Designing a nanobody against a bacterial DUF3052 protein

A proline set within a helix was the landmark of this site on a bacterial DUF3052 domain-containing protein, with leucines beside it and polar and charged residues around them. All structures and binding effects here were computed, and none was tested experimentally.

Target sequence: MAGYSGTPLLKKLGIKPDYKILFVNEPDHYQSLLGEFPEGVQLVSQTHPDLIDFIHVFCKIEEELHNLFPPLKEKLDKNGSIWVSWIKKASKNYEATFPESEVRTLGLNLGLVDVKVCAVDEDWSGLKFVYRIEDRK

Starting nanobody: EVQLVESGGGLVQPGGSLRLSCAASGFKFRIYWMSWVRQAPGKGLEWIGRIDVLGDTEYNPSLQSLVTISRDNSKNTLYLQMNSLRAEDTATYYCARIDYLRGVMDYWGQGTTVTVSS

Numbering is sequential along each chain, not an antibody scheme. Initially, the binder's CDR2 lay over that proline, Pro71, while CDR1 and CDR3 mostly met the stretch preceding it. Each step was made on the best design so far, the baseline, and only improvements were kept.

The first step was I31Y in CDR1, where isoleucine rested against target Glu64 and hydrogen-bonded through its backbone to Asn67. The predicted binding outcome, compared with the baseline, was a loss. The variant could not be placed reliably, so crowding by the ring was only a guess.

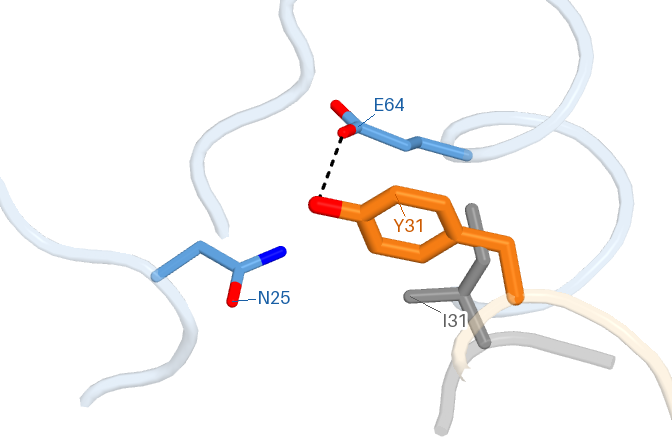
I31Y near target Asn25 and Glu64, with the old side chain gray, the new one orange and target residues blue. Here and below, any dashes link polar atoms that lie close in one sampled model; the text counts only contacts that most of the models share.

Y32L replaced a CDR1 ring that lay against target Glu63. Predicted binding went down versus the baseline. No dependable pose emerged to explain why.

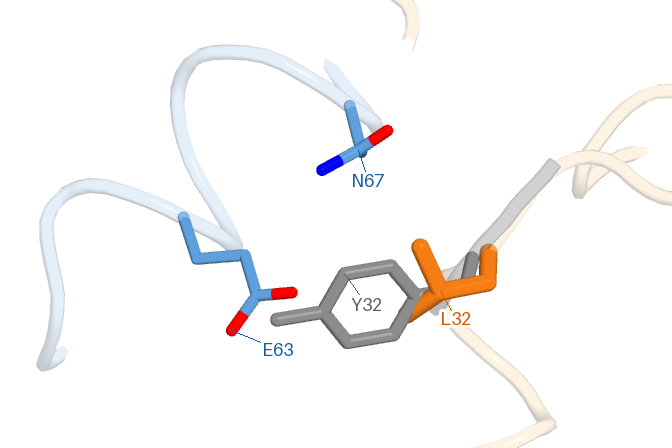
Y32L beside target Glu63 and Asn67.

Next came W33Y with L101Q. Binder Trp33 touched target Pro71 and hydrogen-bonded to the Asn67 backbone, while Leu101 in CDR3 leaned on target His66. The mutant's modelled binding was diminished. Its placement was uncertain, and neither change could be blamed separately.

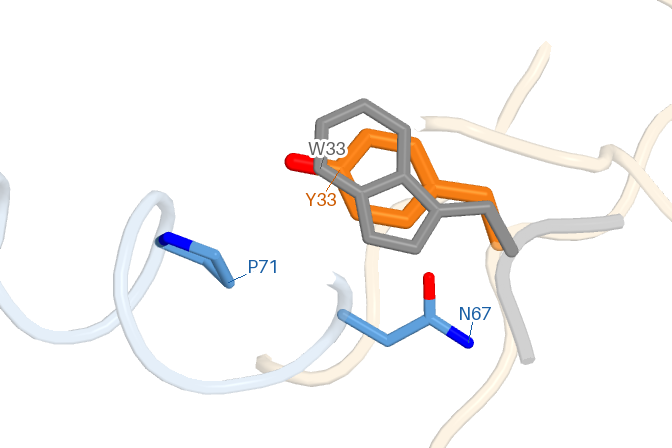
W33Y beside target Asn67 and Pro71.

G55D and D56S were paired in CDR2, where Gly55 had no steady contact and Asp56 formed a salt bridge with target Lys75. The predicted outcome was a wash, so neither was kept. Binder Asp55 grazed target Thr47 and Ser56 found no lasting partner, suggesting that the salt bridge contributed little.

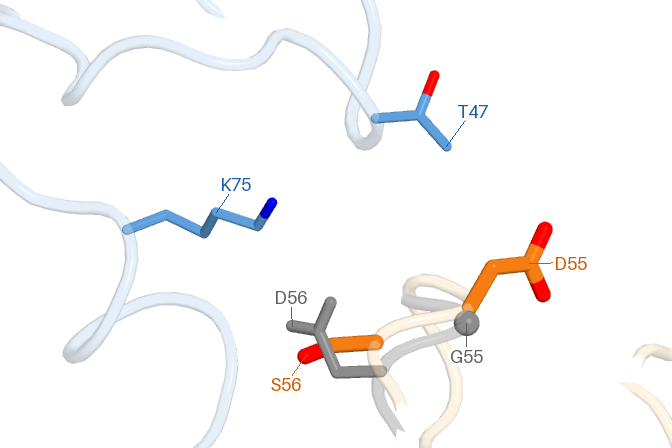
G55D and D56S with target Thr47 and Lys75.

D56S was then combined with L54T, at a CDR2 leucine touching target Gln46, Pro71, Leu72 and Lys75. Predicted binding went up sharply, making this the baseline. Thr54 kept those contacts except Gln46, and the Lys75 salt bridge disappeared. Binder Lys28 gained a hydrogen bond to target Asn25, Arg30 a backbone bond to Gln46, and Ile31 contact with Leu68, while binder Val53 and Tyr100 left Asn67 and Pro70, respectively. The smaller threonine may have let the loops settle differently, though this step did not isolate it.

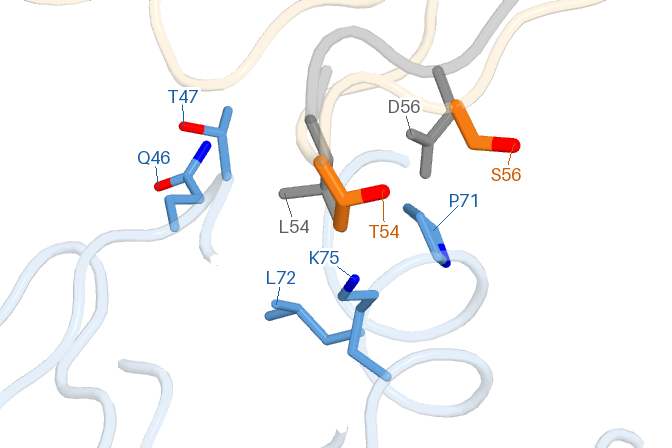
L54T and D56S with target Gln46, Pro71, Leu72 and Lys75.

T54W put tryptophan where threonine met target Pro71, Leu72 and Lys75. Expected binding was greatly diminished. No reliable pose was found, plausibly because the indole was too large for that spot.

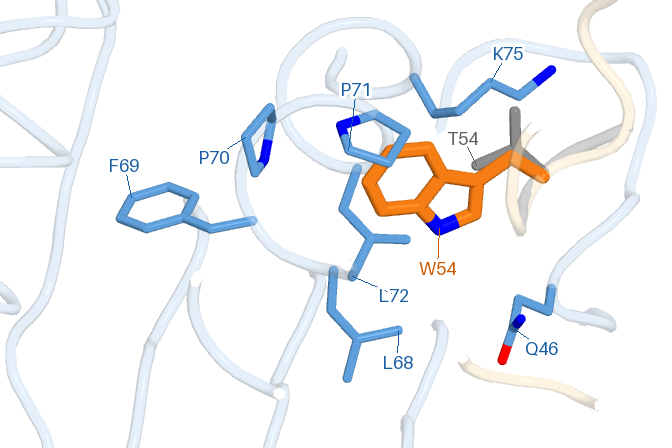
T54W laid onto the earlier design's pose, near target Gln46, Pro71, Leu72 and Lys75.

I31V came with Y100S in CDR3. Binder Ile31 had been touching target Glu64 and Leu68, and Tyr100 lay against target His66. The predicted outcome was a gain, and both joined the baseline. Val31 gave up Glu64 but kept Leu68 and its backbone bond to Asn67. Ser100 hydrogen-bonded to the backbones of target His66 and Asn67 and to the Asn67 side chain. A small hydroxyl probably suited that polar patch, but the credit belonged to the pair.

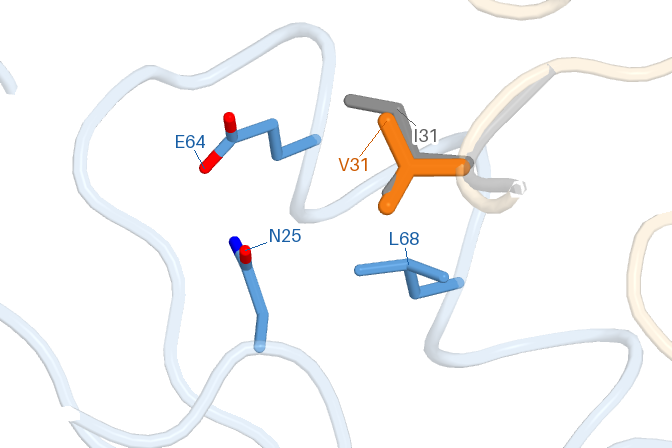
I31V among target Asn25, Glu64 and Leu68.

V31L and T54N altered the valine on target Leu68 and the threonine on Pro71 and Lys75. Computed binding fell far below the baseline, with no trustworthy pose. Both changes swapped a compact, beta-branched side chain for a longer one, and either might have spoiled the fit.

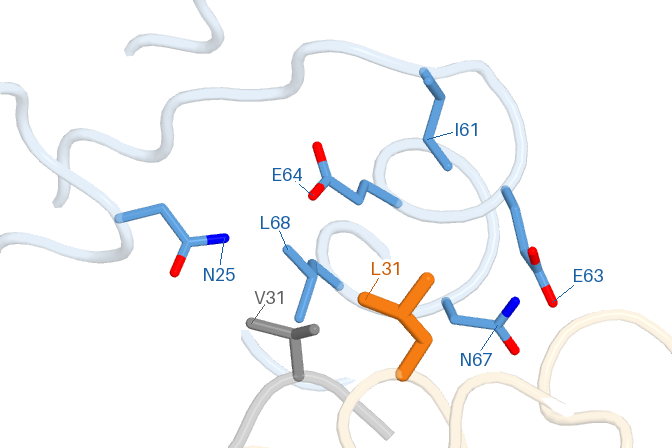
V31L near target Asn25, Glu64, Asn67 and Leu68.

T54L restored the original residue where threonine touched target Pro71 and Lys75. Predicted binding was much diminished. Leucine again reached Gln46 and Leu72, but binder Arg30 and Val53 lost their backbone bonds to target Gln46, and Ser100 lost its bond to the Asn67 backbone. This isolated threonine's advantage: leucine touched more, but apparently held its neighbors away from their hydrogen-bond partners.

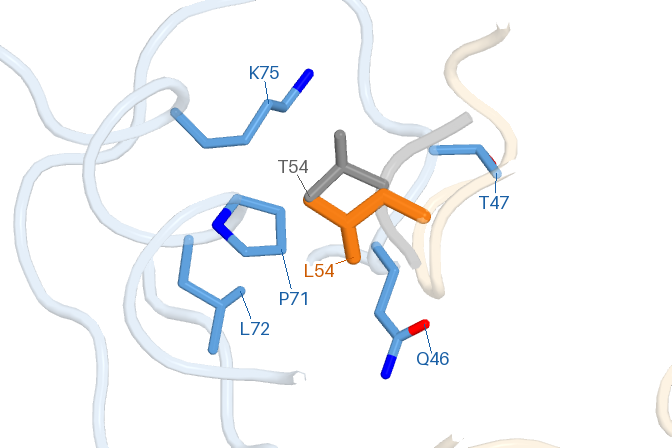
T54L with target Gln46, Pro71, Leu72 and Lys75.

K28N replaced a CDR1 lysine that hydrogen-bonded to target Asn25 and formed a salt bridge with Glu64. Against the baseline, the predicted outcome was about even, and lysine stayed. Asn28 kept the Asn25 bond, and binder Arg30 gained one to target Gln46. This salt bridge also seemed dispensable, as exposed ones often are.

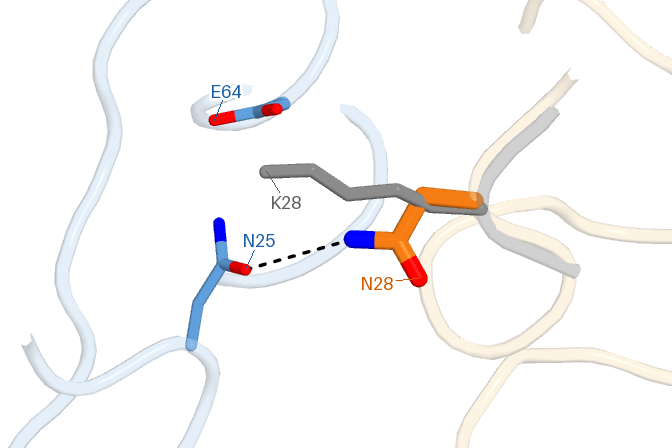
K28N beside target Asn25 and Glu64.

R30T shortened a CDR1 residue whose backbone bonded to target Gln46. Modelled binding went up, and the change entered the baseline. Thr30 retained that bond, while binder Lys28 and Val31 settled against target Asn25 and the Glu64 salt bridge was lost. Removing a long, flexible side chain perhaps let CDR1 sit closer to Asn25.

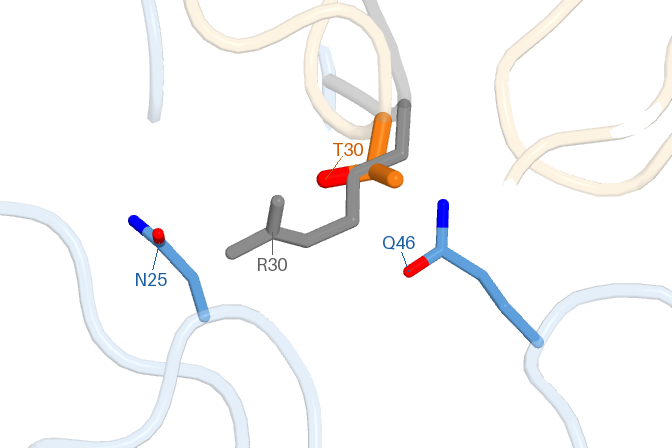
R30T beside target Asn25 and Gln46.

L101N changed the CDR3 leucine lying across target Glu62, Glu63 and His66. The mutant's predicted binding was severely diminished. Asn101 reached only His66. Even glutamates offer nonpolar carbon along their side chains, and leucine likely covered it better than a small amide could.

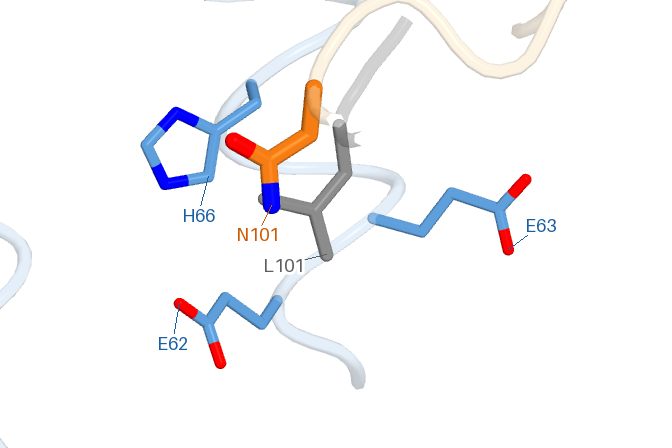
L101N with target Glu62, Glu63 and His66.

G55T and S100L replaced a glycine that brushed target Thr47 and a serine hydrogen-bonded to Asn67. The computed outcome was a loss relative to the baseline. Thr55 pressed on Thr47, Leu100 touched Asn67 without the hydrogen bond, and binder Val31 left target Asn25. Losing the hydroxyl may have mattered, but so might filling the space at glycine.

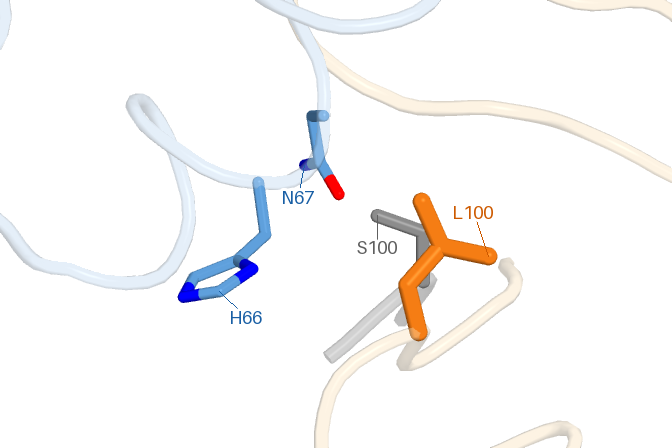
S100L beside target His66 and Asn67.

T54I and S100Q changed the threonine on target Pro71, Leu72 and Lys75 and the serine bonded to Asn67. Predicted binding dropped below the baseline. Ile54 lost Leu72, while Gln100 lay against His66 and Asn67, with a backbone bond to the latter. Added bulk at either position could have been responsible.

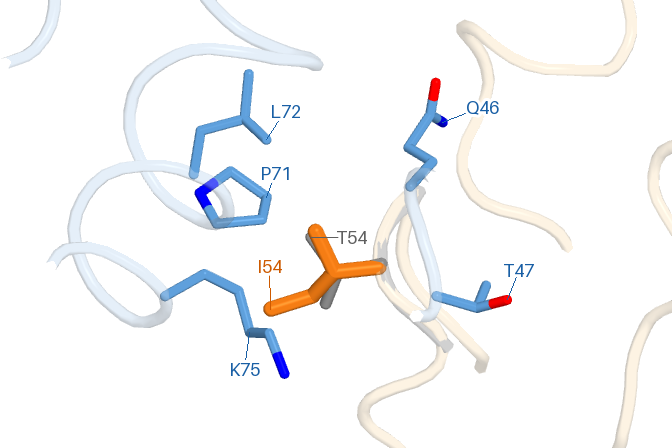
T54I with target Gln46, Pro71, Leu72 and Lys75.

W33Q removed the CDR1 indole that covered target Asn67 and Pro71 and bonded to the Asn67 backbone. Expected binding was far weaker. Gln33 kept only Pro71. Binder Lys28 traded target Asn25 for Glu64, Thr30 lost its Gln46 bond, Tyr32 reached Asn67, and Thr54 bonded to the Gln46 backbone. The rearrangement suggested that tryptophan had anchored the surrounding loops.

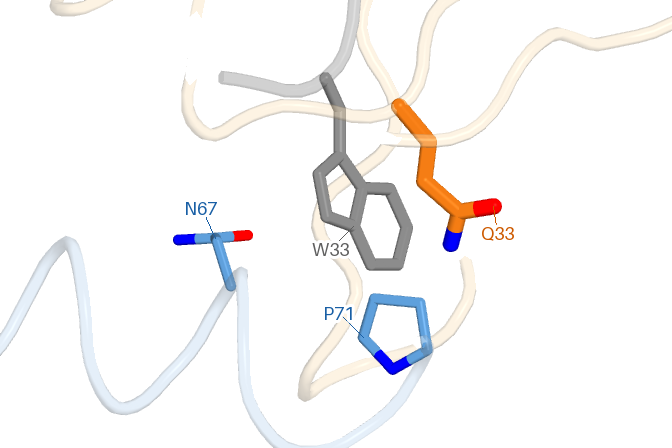
W33Q beside target Asn67 and Pro71.

K28W and T30Y put aromatics where lysine met target Asn25 and threonine's backbone bonded to Gln46. The predicted outcome was a large loss against the baseline. No convincing pose was obtained, although one or both rings may have crowded those target loops.

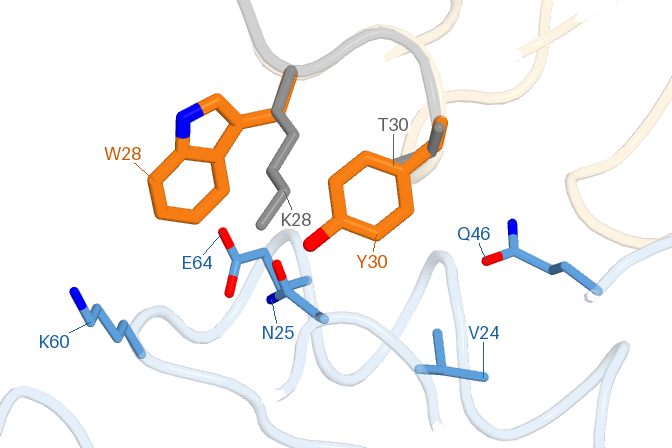
K28W and T30Y laid onto the earlier design's pose, near target Asn25, Gln46 and Glu64.

The best design carried R30T, I31V, L54T, D56S and Y100S. Its interface was modelled with confidence, and it was predicted to bind far better than the start.

Final nanobody: EVQLVESGGGLVQPGGSLRLSCAASGFKFTVYWMSWVRQAPGKGLEWIGRIDVTGSTEYNPSLQSLVTISRDNSKNTLYLQMNSLRAEDTATYYCARIDSLRGVMDYWGQGTTVTVSS

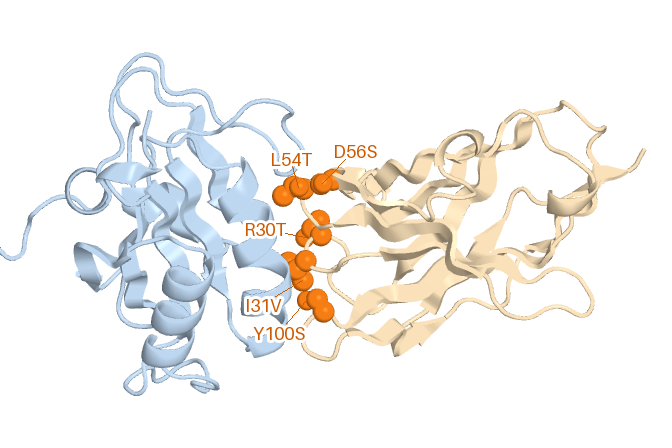
The final complex, with the target pale blue, the binder pale orange and side chains differing from the start as orange spheres.

Overall, the predictions favored two large hydrophobic binder residues: Trp33 over target Asn67 and Pro71, supplying a hydrogen bond as well, and Leu101 across Glu62, Glu63 and His66. Tyr32, which ended up hydrogen-bonded to target Glu63, was preferred over leucine.

Around these, they favored compact side chains: threonine at binder position 54 against target Pro71, Leu72 and Lys75, threonine at 30 beside Gln46, and, as a pair, valine at 31 on Leu68 with serine at 100 bonded to Asn67. Salt bridges to target Glu64 and Lys75 appeared optional. The predictions argued against trimming binder Trp33 or Leu101 to polar amides, against bulk at 31 or 54, and, less certainly because those changes came in pairs, against large side chains at 28, 30 or 100.